Mutations in an antibody Fv against a bacterial TUDOR domain protein

The starting design was an antibody Fv modelled against strands and adjoining loops of the hypervirulence associated protein TUDOR domain-containing protein from Alphaproteobacteria.

Target sequence: MTTPYETGTRVEWDWGRGTAQGFITETFTQPVARTLKGAHVKRNASDDNPAYLIRHDSGSDVLKSHSELREA

Starting design: VH: EVTLKESGPALVKPTQTLTLTCTFSGFSLSTSNISAGWIRQPPGKALEWLANIYPTDEKAYNPSLKNRLTISKDTSKNQVVLTMTNMDPVDTATYYCARIHDNIFDVWGQGTMVTVSS VL: DIQMTQSPSSLSASVGDRVTITCLASEDIWTGLAWYQQKPGKAPKLLIYAASKLQSGVPSRFSGSGSGTDYTLTISSLQPEDFATYYCQQYLDEAWTFGGGTKVEIK

Computed backbone of the complex, before any changes:
């Protein structure tokens, strides 16, 4: 059973050799695709593995699945 | 209860630019992470998706109409706006706005008929 | 773009009939599919999302199924208020697309 992160929650994910952080701006439990910084990104979101739009601390947006994130 | 209402001209001449406004009632665009889109339907024909706008100001456009469409929002007026340039009689249709929640159109406006003729 | 092929384009049925409408996607859409009902002069109304999930307030005689590229809407016992045009729509990809519609008419 997966409890989605709420909007505004600060999260962290692996990036390169380190980590990146940002906050949740939108939650999906349906398949979703976005073009972000010129890259087409898709996630097969579901109730068991939601997906999120996240505002990275740099100001850009990323799309990540729940399974790729941890609370920071 | 969330409702949406489209407004704009009923008649537009060819080559003119159409501006349509979708006004939301029952929630605030400035305090919600809810998105909106526009869809049209020529008389007697199928639905055609036009554009979406998302809370992070990201936008998506129908690729066949991309050069003619602009979608924007004015959160202070609780409105989403669609502009479509170089109107032609084939663009005659009912234009709908709809709320996007969880990546689906869950609430639709009643639509506004736009006729393009000389 | 992901093309949605909806069939049949129209059908005639009697009250009480079981009605099945199909949509074929040109590529796998990961159950990112909605069904809408539209009555003449009215806006579309969401019935089904995620291929099979019933929207709140929609009668249980409506059901959706499918995966991959093949999807169906079923009305188990057609009622007088169900005579309408039905549309499928994929929302997996950034460019959303509708099927051509299926008009359900009184026999």
């Amino acid at each position: 059973m997966t409890t989605p992160y709420e909007t505004g929650t600060r999260v962290e994910w692996d990036w390169g050799r380190g980590t990146a952080q940002g906050f949740i701006t939108e939650t999906f439990t349906q398949p979703v695709a976005r073009t972000l910084k010129g890259a087409h990104v898709k996630r097969n979101a579901s109730d068991d593995n939601p997906a999120y739009l996240i505002r990275h601390d740099s100001g850009s947006d990323v799309l990540k699945s729940h399974s790729e994130l941890r609370e920071a | 209860e969330v409702t949406l209402k489209e407004s704009g001209p009923a008649l537009v001449k060819p080559t003119q630019t159409l501006t349509l406004t979708c006004t939301f009632s029952g929630f605030s665009l400035s305090t919600s992470n809810i998105s909106a889109g526009w869809i049209r339907q020529p008389p007697g024909k199928a639905l055609e998706w036009l554009a979406n706008i998302y809370p992070t100001d990201e936008k998506a456009y129908n690729p066949s109409l991309k050069n003619r469409l602009t979608i924007s929002k004015d959160t202070s007026k609780n409105q989403v706006v669609l502009t479509m340039t170089n109107m032609d009689p084939v663009d005659t249709a009912t234009y709908y706005c709809a709320r996007i929640h969880d990546n689906i159109f869950d609430v639709w406006g009643q639509g506004t008929m736009v006729t393009v003729s000389s | 773009d992901i093309q949605m092929t909806q069939s049949p384009s129209s059908l005639s049925a009697s009250v009480g009939d079981r009605v099945t409408i199909t949509c074929l996607a040109s590529e796998d859409i990961w159950t990112g599919l909605a069904w809408y009902q539209q009555k003449p002069g009215k806006a579309p109304k969401l019935l089904i999302y995620a291929a099979s999930k019933l929207q709140s307030g929609v009668p249980s005689r409506f059901s959706g199924s499918g995966s991959g590229t093949d999807y169906t809407l079923t009305i188990s016992s057609l009622q007088p208020e169900d005579f309408a045009t039905y549309y499928c729509q994929q929302y997996l990809d950034e460019a959303w697309t509708f099927g051509g519609g299926t008009k359900v008419e009184i026999k």

All structures and effects on binding were computed, not measured. Numbering runs sequentially along each chain and follows no antibody scheme.

At the centre, heavy-chain Asp102 and Asn103 of CDR-H3 lay along the target from Phe28 to Arg34, while heavy-chain Tyr54 and Glu58 of CDR-H2 met target Arg34. Light-chain Trp30 rested against target Pro31 and Lys42 to Asn44, light-chain Tyr49 and Tyr91 contacted target Gln30, and light-chain Asp93 reached target His40 and Lys42.

1. The mutations were heavy-chain p.Ser35Asn (CDR-H1) and p.Ala60Pro (CDR-H2). The predicted hold on the target was far tighter, and this mutant became the working design. Asn35, like the serine, only grazed target Glu26, and position 60 made no stable contact either way. Heavy-chain Thr56 and Glu58 gained packing on target Leu53 and Thr35, respectively, while heavy-chain Pro55 eased off Glu26. CDR-H2 may have resettled, but neither mutation could be credited alone.

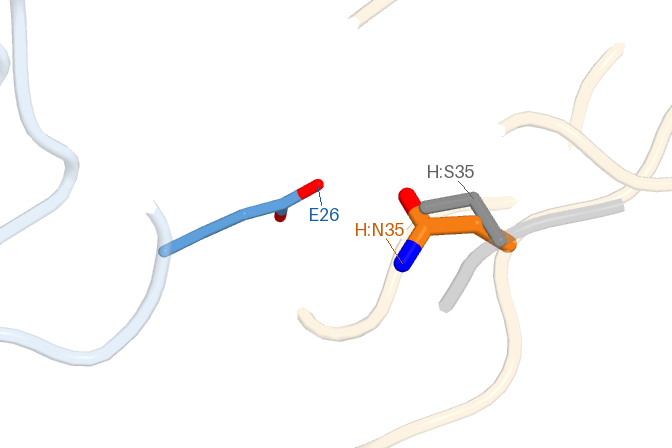
Heavy-chain p.Ser35Asn near target Glu26, with the old side chain gray, the new one orange and the target blue. Here and below, any dashes link polar atoms that lie close in one sampled model; the text goes by what most predictions agree on, which may be fewer bonds.

2. Against the target, the light-chain p.Leu92Arg mutant was predicted to perform far worse than the working design. The CDR-L3 leucine had lightly brushed target Pro31, Val32 and Ala33, whereas the mutant could not be placed reliably. A long, positive side chain may have suited that nonpolar patch poorly.

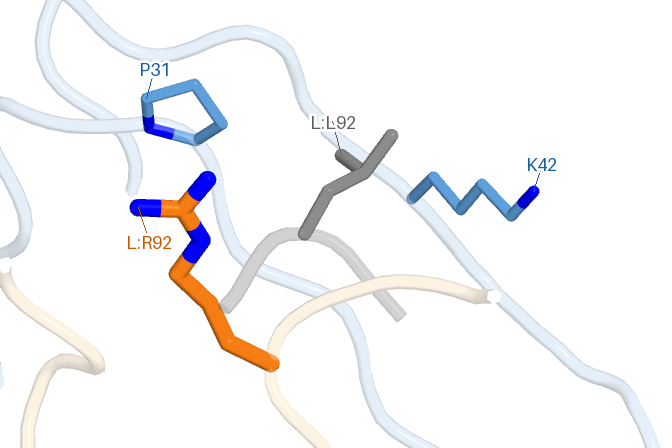
Light-chain p.Leu92Arg with target Pro31 and Lys42.

3. The binder was altered by heavy-chain p.Asp102Asn. Its modelled grip tightened, and the mutation was kept. Asn102 retained hydrogen bonds to the backbone and side chain of target Thr29 and still packed on Gln30, but lost the Gln30 hydrogen bond and the packing on Phe28 and Thr29. Heavy-chain Asn35 now hydrogen-bonded to target Glu26. A neutral amide was perhaps easier to bury against this uncharged stretch than a carboxylate.

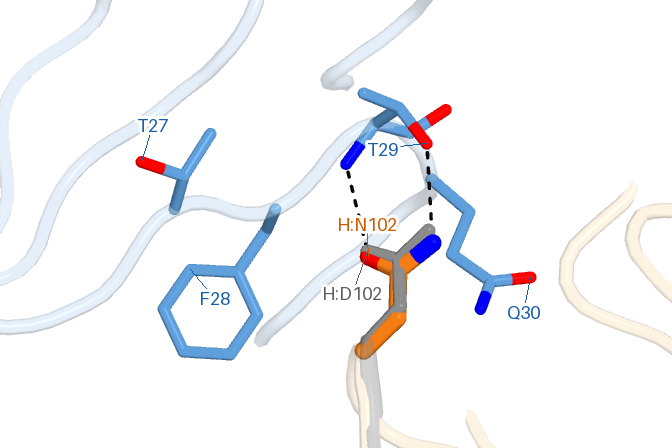
Heavy-chain p.Asp102Asn beside target Thr27 to Gln30.

4. Heavy-chain p.Asn35Arg and p.Asn103Asp came together. The computed hold was far looser, and both were dropped. Asn35 had bonded to target Glu26, while Asn103 had packed on target Phe28 and Val32 and bonded to Arg34 and the Pro31 backbone. No dependable complex emerged, although both new charges looked complementary to the target. Aspartate cannot donate a hydrogen bond to the Pro31 carbonyl, and arginine may have been too bulky; either could have been responsible.

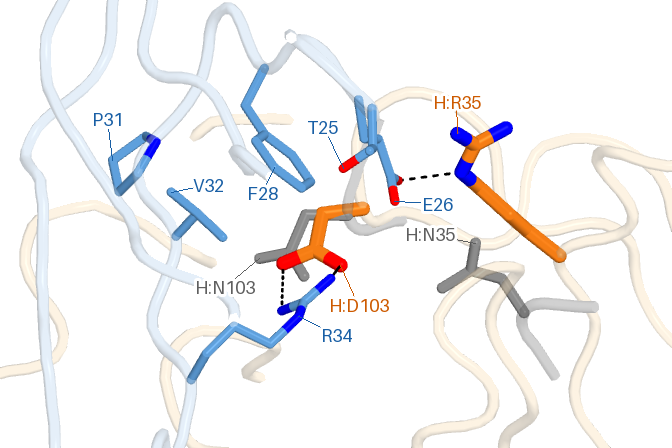
Heavy-chain p.Asn35Arg and p.Asn103Asp with target Glu26, Phe28, Pro31, Val32 and Arg34.

5. The mutant carrying heavy-chain p.Asn103Met and p.Ile104Tyr performed far worse in prediction than the working design. Its position on the target was uncertain. Methionine lacks the amide through which Asn103 had bonded, which offered one explanation. Ile104 had made no lasting target contact, but a tyrosine there might also have disturbed CDR-H3.

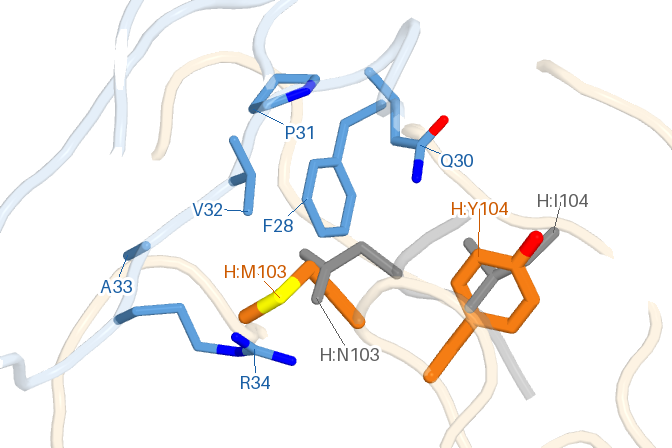
Heavy-chain p.Asn103Met and p.Ile104Tyr near target Phe28 and Gln30 to Arg34.

6. The binder received heavy-chain p.Pro55Phe in CDR-H2. Its predicted grip stayed about the same, so proline remained. Where proline had skimmed target Glu26, phenylalanine packed on Thr25, Glu26 and Leu53. Heavy-chain Thr56 lost its own contact with Leu53, so gain and loss may have cancelled.

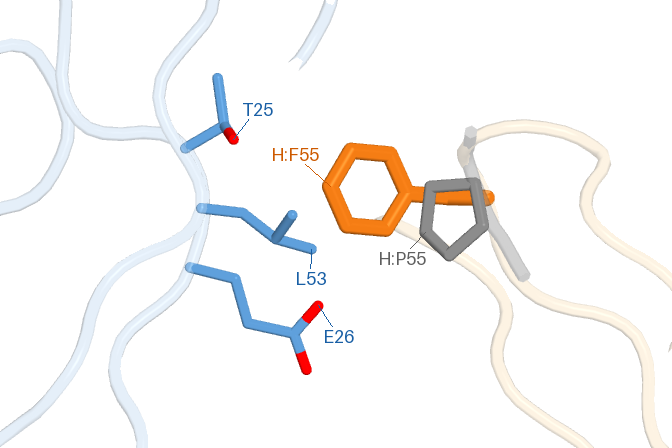
Heavy-chain p.Pro55Phe with target Thr25, Glu26 and Leu53.

7. The mutation was heavy-chain p.Thr56Trp in CDR-H2. The modelled hold was looser, and threonine stayed. Tryptophan lay against target Leu36, Leu53 and Asp61, just as threonine had. Hydrogen bonds disappeared between heavy-chain Asn35 and target Glu26, and between light-chain Glu94 and target His40. The extra bulk apparently shifted the binder without finding new partners.

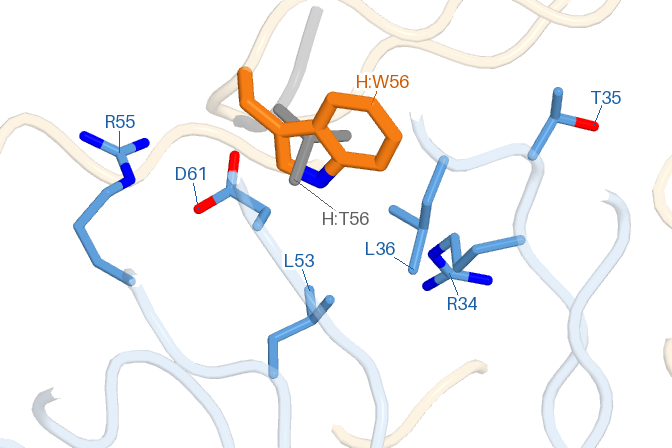
Heavy-chain p.Thr56Trp among target Leu36, Leu53, Arg55 and Asp61.

8. The light-chain p.Trp30Leu mutant was computed to bind less well than the working design. The CDR-L1 tryptophan had covered target Pro31, Lys42, Arg43 and Asn44, whereas leucine scarcely reached Pro31 and Asn44. This surface seemed to favor a broad, flat ring.

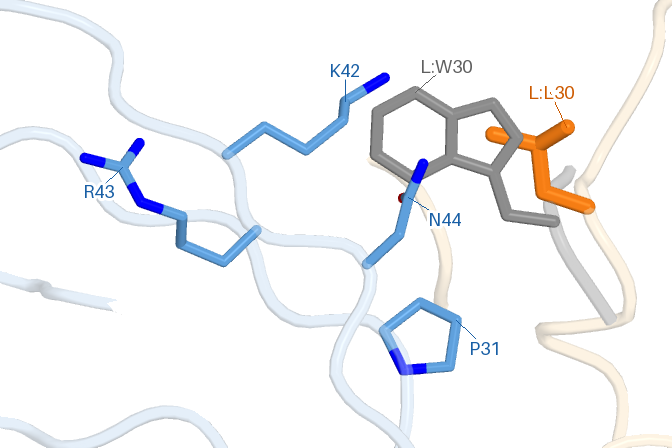
Light-chain p.Trp30Leu beside target Pro31 and Lys42 to Asn44.

9. The binder was altered by heavy-chain p.Glu58Tyr. Its predicted grip loosened greatly, and glutamate was retained. Tyrosine still packed on target Arg34 and Thr35 but lacked the hydrogen bond to the Thr35 backbone. Light-chain Glu94 also lost that backbone and its packing on Arg34, and heavy-chain Thr56 left target Leu53. Packing alone seemed unable to replace a carboxylate that accepted a backbone hydrogen bond beside a positive residue.

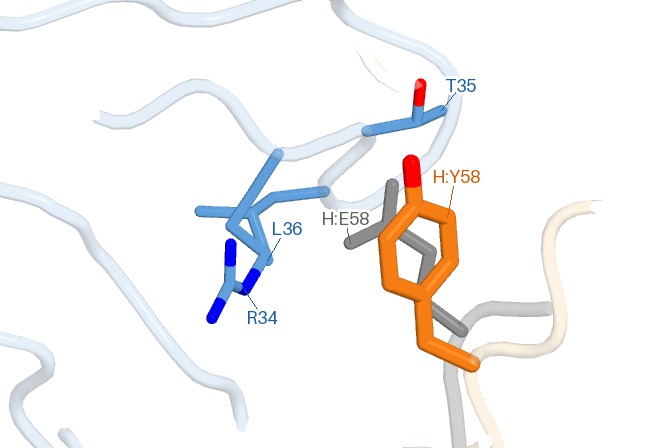
Heavy-chain p.Glu58Tyr with target Arg34, Thr35 and Leu36.

10. The mutations were heavy-chain p.Asn33Val (CDR-H1) and light-chain p.Asp93Glu (CDR-L3). The computed hold was tighter, and both entered the working design. Position 33 had no stable target contact just before or after. Asp93 had by then only brushed target Ala33 and Lys42; Glu93 hydrogen-bonded to His40 and met Lys42 with packing and a salt bridge. Its longer reach plausibly outweighed the contacts light-chain Glu94 lost with target Arg34 and Thr35, though the valine may have contributed.

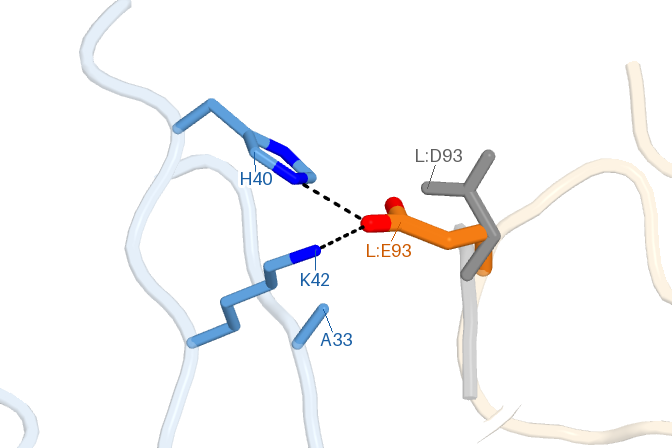
Light-chain p.Asp93Glu near target Ala33, His40 and Lys42.

11. With heavy-chain p.Thr56Tyr and p.Asn103Leu, the mutant was predicted to perform far worse than the working design. Leu103 kept the packing on target Phe28 and Val32 but lost the hydrogen bonds to Pro31 and Arg34. Tyr56 exchanged target Leu53 and Asp61 for Thr25 and Arg55, and heavy-chain Glu58 came away from target Arg34 and Thr35. Both the missing amide and the added bulk were plausible causes.

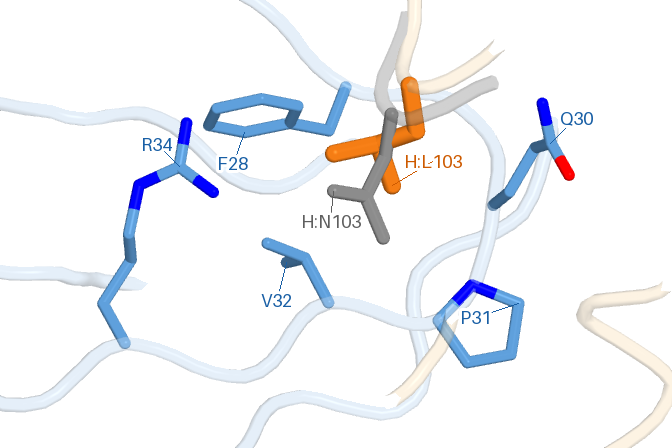
Heavy-chain p.Asn103Leu with target Phe28, Pro31, Val32 and Arg34.

12. The framework was altered by light-chain p.Tyr49Phe. The modelled grip was essentially unchanged, and tyrosine stayed. Both rings rested on target Gln30, suggesting that the hydroxyl added little.

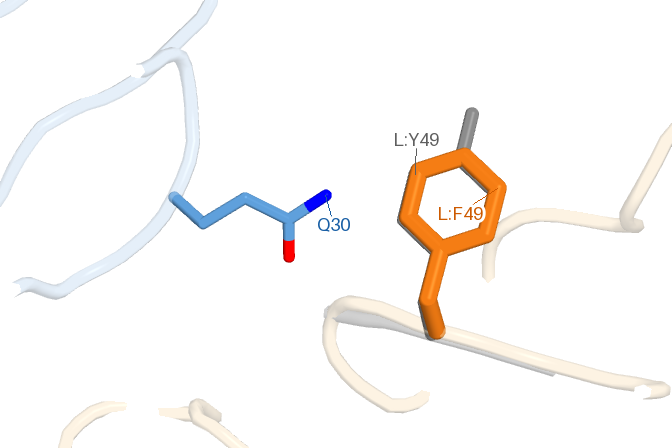
Light-chain p.Tyr49Phe beside target Gln30.

13. Heavy-chain p.Asn35Ser and light-chain p.Glu93Asp restored starting residues. The predicted hold was looser, and neither was kept. Ser35 lost the hydrogen bond to target Glu26, and Asp93 gave up target His40 and Lys42, merely grazing Ala33. Light-chain Glu94 gained contacts along target Ala33 to Thr35, but these apparently did not make up for the shorter side chains.

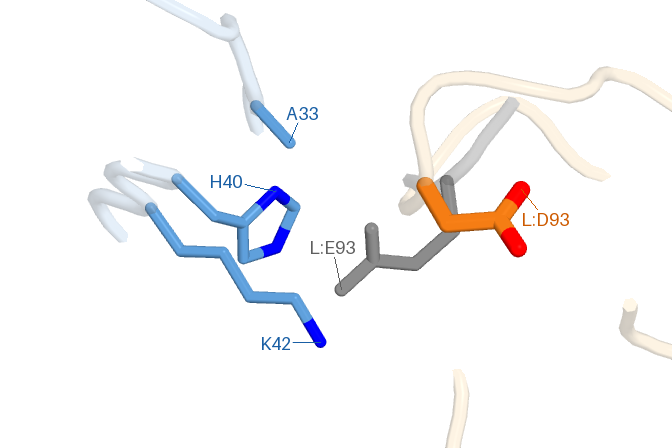
Light-chain p.Glu93Asp with target Ala33, His40 and Lys42.

14. The mutant combining heavy-chain p.Pro55Phe and light-chain p.Glu93Asp performed worse in prediction than the working design. Phe55 packed on target Thr25, while Asp93 lost target Lys42 and hardly reached His40. Heavy-chain Val33 gained packing on target Glu26, and light-chain Glu94 bonded to target Thr35. Since p.Pro55Phe alone had been neutral in an earlier background, the shortened acid was the likelier cause.

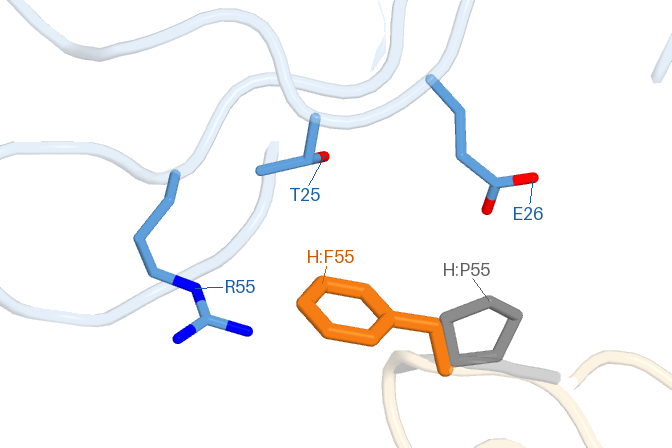
Heavy-chain p.Pro55Phe near target Thr25, Glu26 and Arg55.

15. The binder received light-chain p.Tyr91Ser in CDR-L3. Its computed grip tightened, and the mutation was kept. Tyrosine had packed on and hydrogen-bonded to target Gln30, whereas serine only skimmed Gln30 and Pro31. Gln30 traded packing with light-chain Tyr49 and heavy-chain Asn102 for packing with light-chain Ala50 and a hydrogen bond to the Asn102 backbone. Light-chain Lys53 gained a bond to the target Thr29 backbone. Removing the ring may have let this target loop settle against CDR-L2.

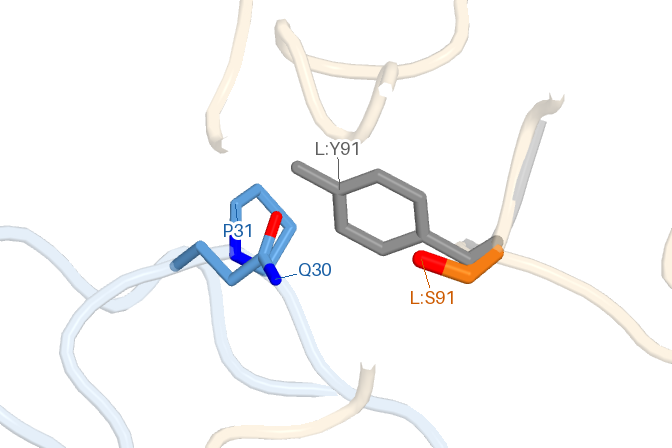
Light-chain p.Tyr91Ser with target Gln30 and Pro31.

The best design carried heavy-chain p.Asn33Val, p.Ser35Asn, p.Ala60Pro and p.Asp102Asn, with light-chain p.Tyr91Ser and p.Asp93Glu. It was predicted to bind far better than the start, through a confidently modelled interface.

Final design: VH: EVTLKESGPALVKPTQTLTLTCTFSGFSLSTSVINAGWIRQPPGKALEWLANIYPTDEKPYNPSLKNRLTISKDTSKNQVVLTMTNMDPVDTATYYCARIHNNIFDVWGQGTMVTVSS VL: DIQMTQSPSSLSASVGDRVTITCLASEDIWTGLAWYQQKPGKAPKLLIYAASKLQSGVPSRFSGSGSGTDYTLTISSLQPEDFATYYCQQSLEEAWTFGGGTKVEIK

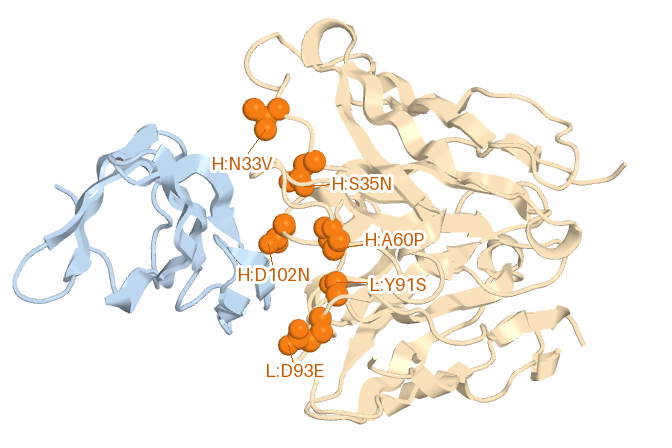
The whole final complex, with the target pale blue, the binder pale orange and side chains differing from the start as orange spheres.

The predictions favored neutral amides at heavy-chain 102 and 103 to hydrogen-bond along target Thr29 to Arg34, and probably at heavy-chain 35 for target Glu26. They favored glutamate at heavy-chain 58 beside target Arg34 and Thr35, and apparently at light-chain 93 to reach target His40 and Lys42. A broad aromatic ring suited light-chain 30, and a small side chain suited light-chain 91. They disfavored large aromatics at heavy-chain 56, arginine at light-chain 92 and every mutant that replaced heavy-chain Asn103, although that residue was never changed alone.